# Fitting a minibinder to an AraC family ligand binding domain

A surface built from β-strands poses an awkward chemical problem. Its nonpolar side chains can be buried only by a partner of matching shape, while its exposed backbone and polar groups need new hydrogen bonds wherever water is displaced. Here that surface belonged to an AraC family ligand binding domain-containing protein from Erwiniaceae, and the partner was a helical minibinder of 70 residues.

Target sequence, possibly a single domain: MSLESAEWFSRNGIECSRVRARNSGFPKHLHDEYVISANLTGVEEIWLAGKTAYVKSGQVTLYNPGTIQASRFDTQAVEFISVHIPQALLNKSNFC

Starting binder: SEEARRLVAELYRAATRVFREFVERERERLSPELRELLERFLRILERNGGRVFADPPENEDQAAIFESLQ

Backbone model:
């Protein structure tokens, strides 16, 4: 079981990380930010709003603030980049 | 539904725009390695054109829950 290092950069509320993981997972949780993630390698099993999906390399996941989410990483290593964006930045930047 | 899909696409475009502006603005503070990673991230976002796994409000119940958490 392993969750490998995340590269971390944060300014003005925007937070960027790189995650590598296997044989692990994130339990159910939520954020008060928008989260957008891009899968680089491997497959992430996600639970999102009562649904299970498998996110493959090159695919993107977008979480609204307050959405309960969970993830599982099987034996194949997964690598993804996540960016957290404060609600104020999107609401004020013409969400439409 | 069509409305939910439209809302996700709009959110996706807005988030991509906000993040691109952020990367440009913070360029001098990013290490070359991190800049390359974030630019790769942006390319993936732009290539997907809004085809994402998302939790759009697919019904009014989900939208109400989402808004109540604000």
């Amino acid at each position: 079981m392993s969750l490998e290092s995340a590269e971390w950069f944060s300014r003005n509320g925007i937070e960027c990380s790189r995650v590598r993981a296997r044989n692990s997972g994130f339990p159910k949780h939520l954020h008060d930010e928008y989260v957008i993630s891009a899968n680089l390698t491997g497959v992430e099993e996600i639970w999102l709003a009562g649904k299970t999906a498998y996110v493959k390399s090159g695919q993107v996941t977008l979480y609204n603030p307050g959405t309960i989410q969970a993830s599982r990483f099987d034996t194949q290593a997964v690598e993804f980049i996540s960016v957290h964006i404060p609600q104020a930045l999107l609401n004020k930047s013409n969400f439409c | 539904s069509e409305e939910a899909r439209r809302l996700v696409a709009e959110l996706y475009r807005a988030a991509t725009r906000v993040f691109r502006e952020f990367v440009e603005r913070e360029r001098e503070r990013l290490s070359p390695e991190l800049r390359e990673l974030l630019e790769r991230f942006l390319r993936i976002l732009e290539r997907n054109g809004g085809r994402v796994f998302a939790d759009p409000p697919e019904n009014e119940d989900q939208a109400a829950i989402f808004e109540s958490l604000q």

All structures and binding effects described here came from computation, not from experiment. Each step applied script-chosen edits to the parent, meaning the best binder up to that point.

## The central strands and their edge

Step 1 made A15D+E28D+F41D+D55S. Binder A15 had touched target L90, F41 had covered target I36, S37, A38, I81 and V83, and D55 had hydrogen-bonded to target N64 and T67. Binder E28 had no steady partner. With these edits, binding would probably be severely compromised. No reliable complex emerged. Burying a charge at position 41 was a plausible cause, though it was not tested alone.

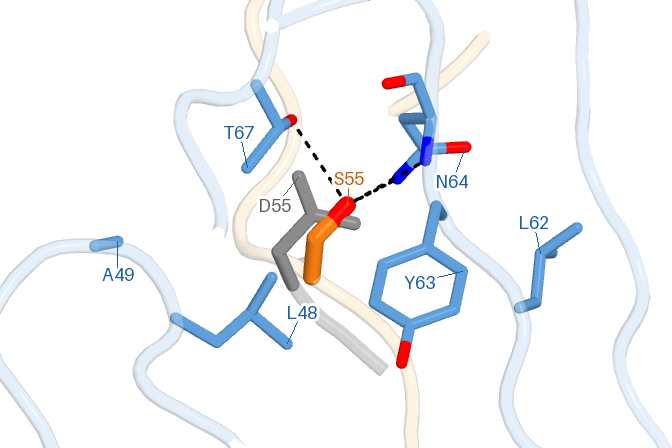
D55S near target N64 and T67, with the old side chain gray, the new one orange and target residues blue. Dashes in these pictures mark polar contacts in a single prediction; some don't hold up in repeat predictions, and the text doesn't count them.

Step 2 made L38M+F53H. In the binder's second helix, L38 had touched target C16. In the following loop, F53 had rested on target A53, V55, Q59 and T61, pairing its backbone with V60 and L62. Once these edits were in the sequence, predicted affinity was higher, and both were carried forward. M38 also reached target I81, while H53 kept the backbone pairing and hydrogen-bonded to target Q59. Either the longer reach or the polar ring could have helped.

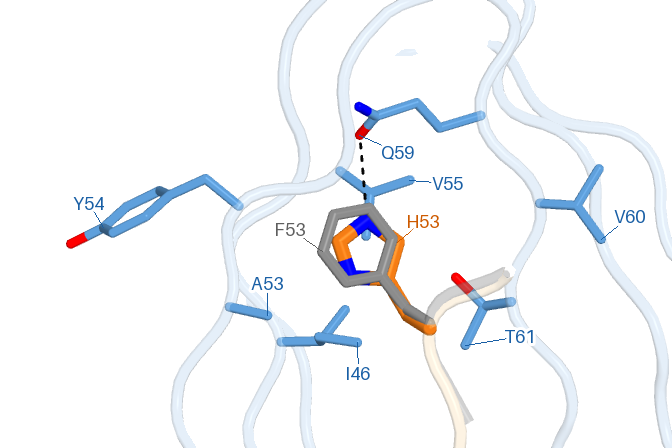
F53H beside target V55, Q59 and T61.

Step 3 tried L45N+N48T+V52L+A54K. Binder L45 and V52 had leaned on target V60, while N48 had grazed target G58 and V60, and A54 target L48 and L62. On this prediction, the edits would make binding far weaker. The binder could not be placed confidently, perhaps because the nonpolar cover over target V60 was disturbed.

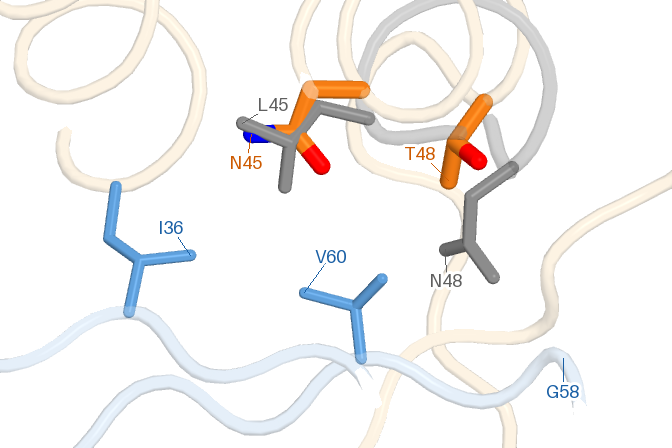
L45N+N48T near target I36, G58 and V60.

Step 4 made A15L+F41M. In this parent, A15 of the first helix had touched target I36, and F41 had spanned target I36 to A38 and I81 to V83. For this pair, modelled binding was higher, giving a new parent. L15 reached target Y34, L62, I85 and L90, and M41 retained much of the ring's footprint. Leucine may have filled space that alanine left empty, although its effect was not separated from methionine's.

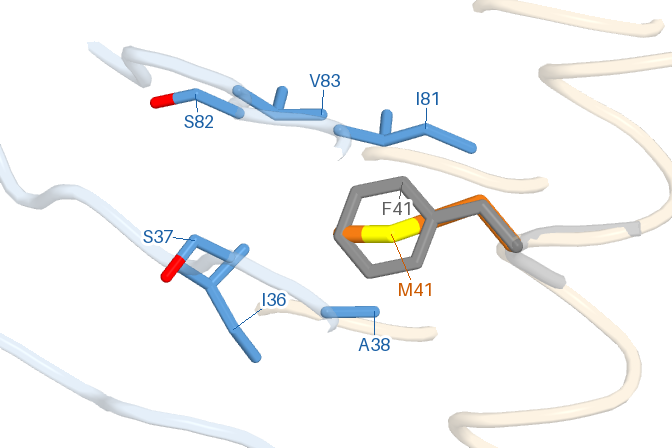
F41M against target I36, A38, I81 and V83.

## The flanks and the binder's long loop

Step 5 tried R17Q+F66Q. Binder R17 had brushed target N94, and F66, in the third helix, had lain against target Q87. If these edits were made, binding would probably be about the same, so the parent stayed. Neither glutamine found a lasting partner, suggesting that the old contacts contributed little.

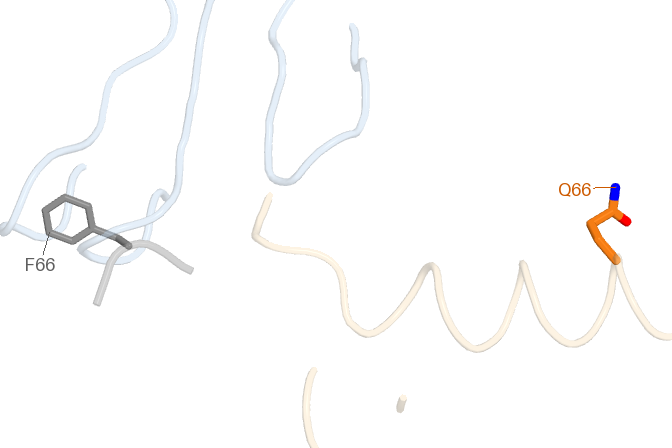
F66Q, with the old binder laid onto the new pose and no target residue near enough to draw.

Step 6 made L11V+R51Y. Binder L11, in the first helix, had met target Y34, L62 and F95, while loop residue R51 had skimmed target V60. With both edits in place, computed affinity was lower, and they were dropped. V11 reached only target Y34, Y51 remained marginal, and binder H53 lost its bond to target Q59. Valine's shorter reach may have contributed.

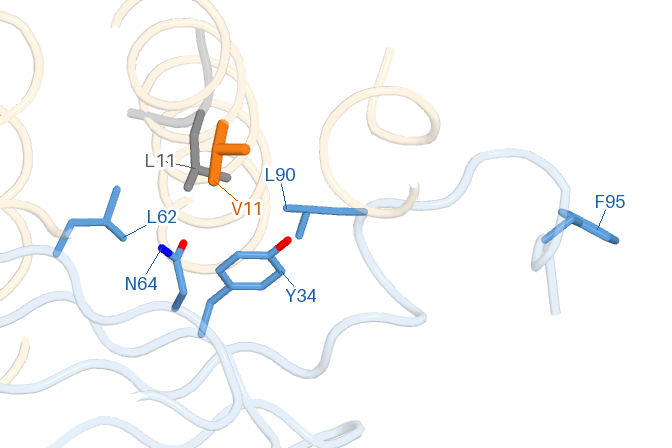
L11V near target Y34, L62 and F95.

Step 7 combined Y12H+L30M+D55E+E58K. Binder Y12 had touched target I36, and L30 target F9. Binder D55 had contacted target L48 and hydrogen-bonded to N64 and T67, while binder E58 had been free. On this prediction, the set would make binding stronger, and it became the parent. H12 now met target L62, M30 stayed on target F9, and K58 grazed target P65 and G66. E55 lay against target A49, and its backbone and that of binder P56 both bonded to target N64. A better-seated loop was one possible explanation, but no single edit could be credited.

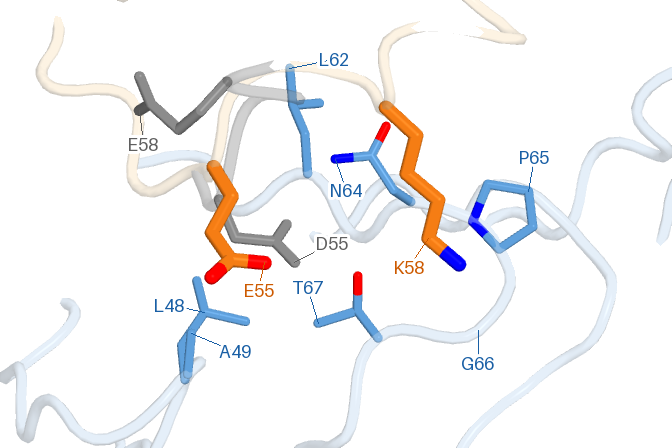
D55E+E58K beside target A49 and the loop from N64 to T67.

Step 8 tried H53Y+L69F. Binder H53 had touched target V55 and T61 and bonded to Q59, V60 and L62, whereas binder L69 had no regular contact. For these edits, predicted binding was much lower, and the parent stood. Y53 moved to target L62 and N64, giving up the Q59 bond and backbone pairing, while F69 found target H29. The larger ring may have pulled the loop out of register, although phenylalanine had allowed the pairing earlier.

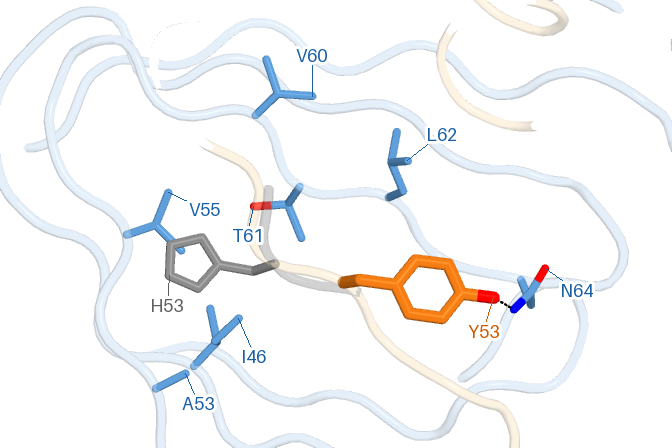
H53Y among target V55, V60, L62 and N64.

Step 9 made E10L+E55V. Binder E10 had lacked a stable partner, and E55 had engaged target A49 and N64. With this change, binding would probably be compromised, so it was not kept. L10 stayed unengaged, and V55 preserved the old contacts and added target L48. Binder D61 lost its hydrogen bond to target Q87, but the local contacts did not explain the decline.

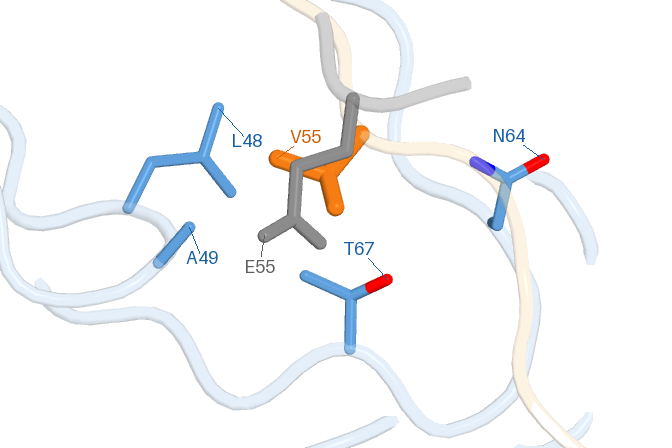
E55V near target L48, A49 and N64.

Step 10 tried R51M+P57V in the binder's loop. R51 had lightly touched target Q59 and V60, and P57 target N64. Once these edits were in, expected affinity was far lower, and they were discarded. M51 only brushed target V60, and V57 held no contact. Such faint contacts hardly explained the loss, though removing proline might have loosened the loop.

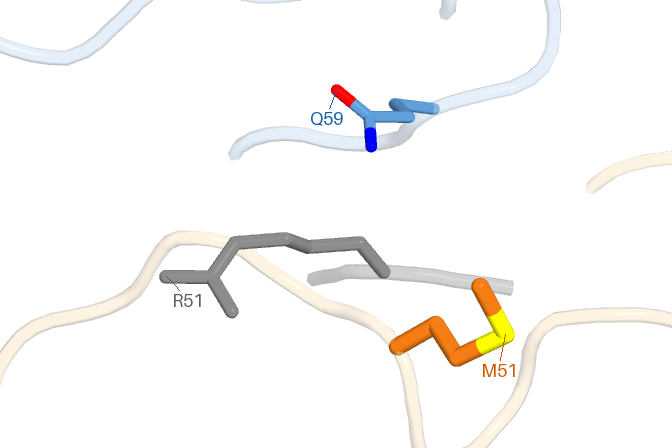
R51M beside target Q59.

## The helix faces and neighbouring loops

Step 11 combined R17Q+E26F+R51W+P56K. Binder E26 had lain on target F9, with a salt bridge to R11 and a hydrogen bond to N12. Binder R17 had grazed target L89 and L90, R51 had grazed target Q59 and V60, and P56 had bonded to target N64. On this prediction, the edits would make binding much weaker, leaving the parent in place. The binder shifted, with W51 on target I36, V60 and L62. F26 kept its neighbours without the polar bonds, and K56 lost the backbone bond. The added packing apparently could not compensate.

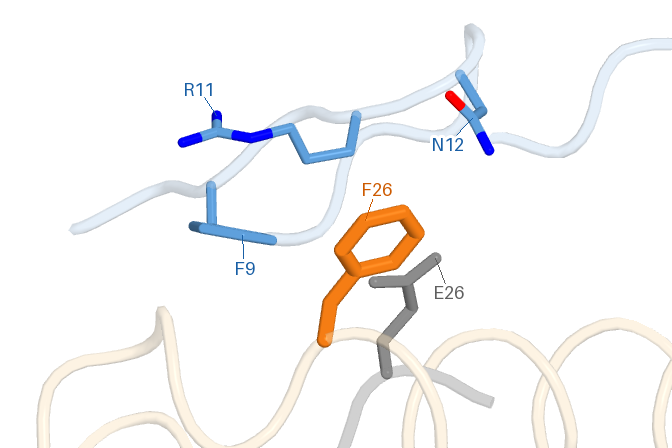
E26F against target F9, R11 and N12.

Step 12 made L15T+F19L+M30R+L37M. Binder L15 had covered target Y34 and I36, F19 target V83, M30 target F9, and L37 target R18 and I81. For this set, modelled binding was far lower, and it was rejected. No dependable pose remained, plausibly because several nonpolar contacts were shrunk or made polar together.

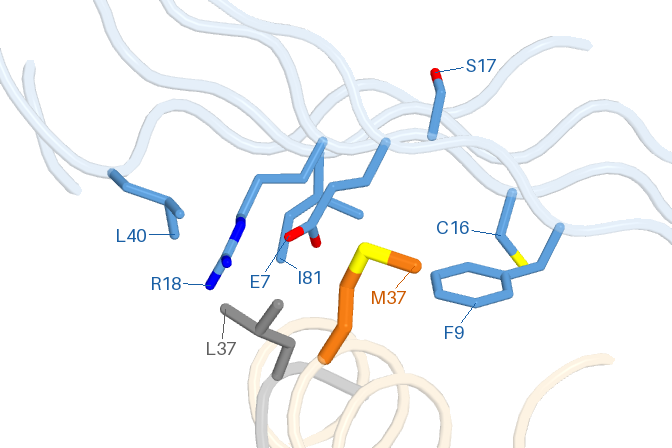
L37M near target R18, L40 and I81.

Step 13 tried M38A+K58E. Binder M38 had rested on target C16, and K58 had skimmed target P65 and G66. If these edits were made, binding would probably be badly compromised, so the parent was retained. A38 scarcely reached target C16 and I81, E58 had no steady contact, and the binder moved. A gap left by methionine could have unsettled the helices.

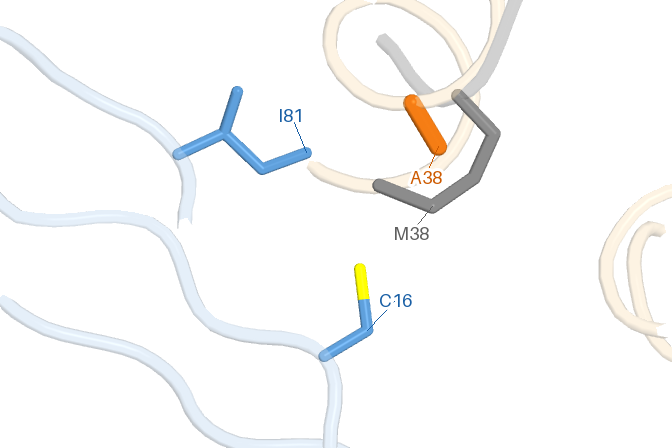
M38A facing target C16 and I81.

Step 14 made V18F+E55V. Binder V18 had touched target I85, and E55 target A49 and N64. With the pair in the sequence, predicted affinity was much lower, and neither was adopted. Yet F18 added target I14, L89 and L90, and V55 gained a backbone bond to target L62. Hydrogen bonds to target N12 and Q87 disappeared, so the local gains may have cost fit elsewhere.

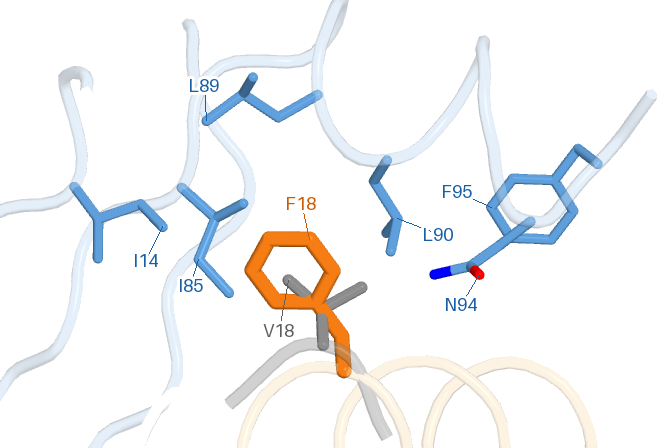
V18F among target I14, I85, L89 and L90.

Step 15 tried F22W+V52Y. Binder F22 had nestled among target F9, R11, I14 and C16, and V52 had covered target V60 and L62. On this prediction, the edits would make binding weaker, and the parent stayed. W22 kept those neighbours, bonding to the backbone of target R11, while Y52 turned toward target A53, Y54, V55 and Q59. Binder H53 lost its bonds to target Q59 and L62, suggesting that tyrosine had displaced it.

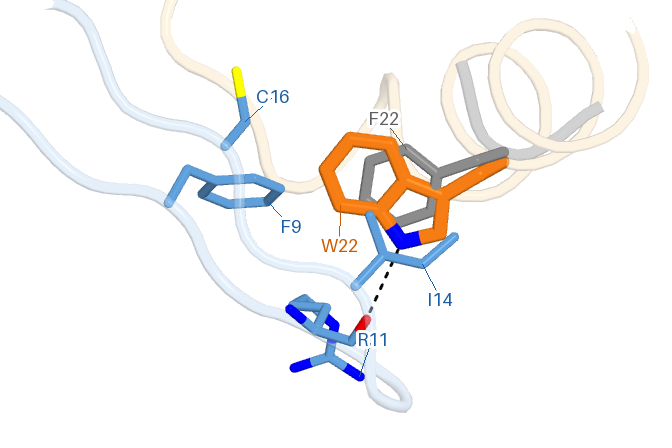
F22W among target F9, R11, I14 and C16.

Step 16 made L11V+R40A. Binder L11 had touched target Y34 and L62, and R40, in the second helix, target L40. For this pair, computed binding was far lower, and it was set aside. V11 kept both partners this time, whereas A40 lost its contact. Removing arginine's long side chain may have mattered, but neither edit was tested alone.

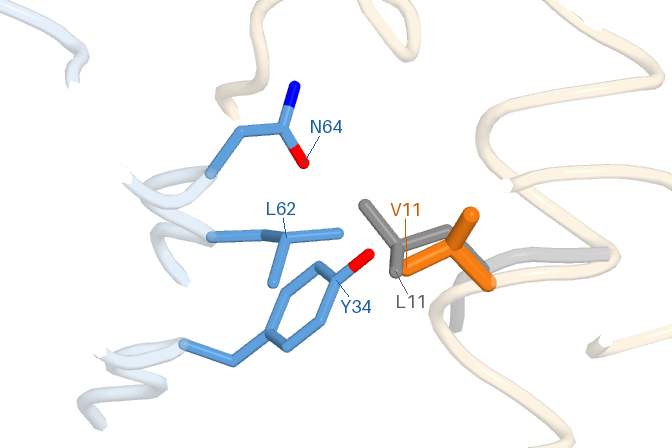
L11V beside target Y34, L62 and N64.

## The whole interface

The best design came from step 7 and carried Y12H+A15L+L30M+L38M+F41M+F53H+D55E+E58K. It was predicted to bind far better than the starting binder, with a confidently modelled interface.

Final binder: SEEARRLVAELHRALTRVFREFVERERERMSPELRELMERMLRILERNGGRVHAEPPKNEDQAAIFESLQ

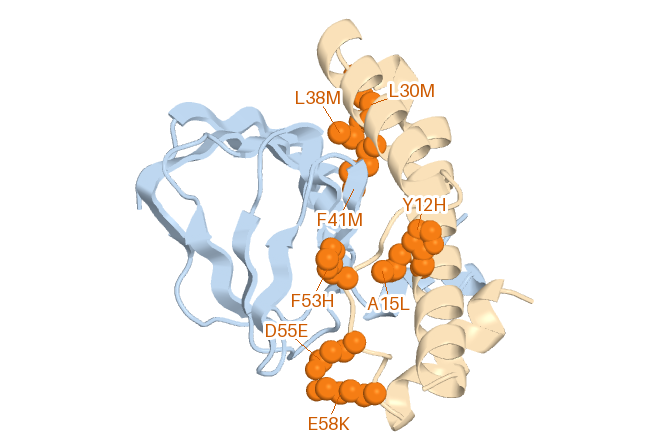
The final complex, with the target pale blue, the binder pale orange and side chains that differ from the start as orange spheres.

The predictions favored a fitted nonpolar face over the target's strands. Binder leucines 11 and 15 covered the area around target Y34, binder F19 and F22 met target V83 and I14, and methionines 30, 38 and 41 lay on target F9, C16 and the I36 to A38 stretch. Binder L45 and a compact V52 covered target V60.

Around that face, they favored well-placed polar groups: binder E26 against target R11 and N12, binder H53 beside target Q59, and a loop backbone bonded to target V60, L62 and N64. They disfavored designs that put charged or polar residues at binder positions 15, 41 or 45, shortened 11, 38 or 40, placed tyrosine at 52 or 53, or replaced the loop prolines. Because the edits came in groups, these preferences remained inferences, but extra contacts repeatedly failed to improve predicted binding when they came at the cost of the parent's hydrogen bonds.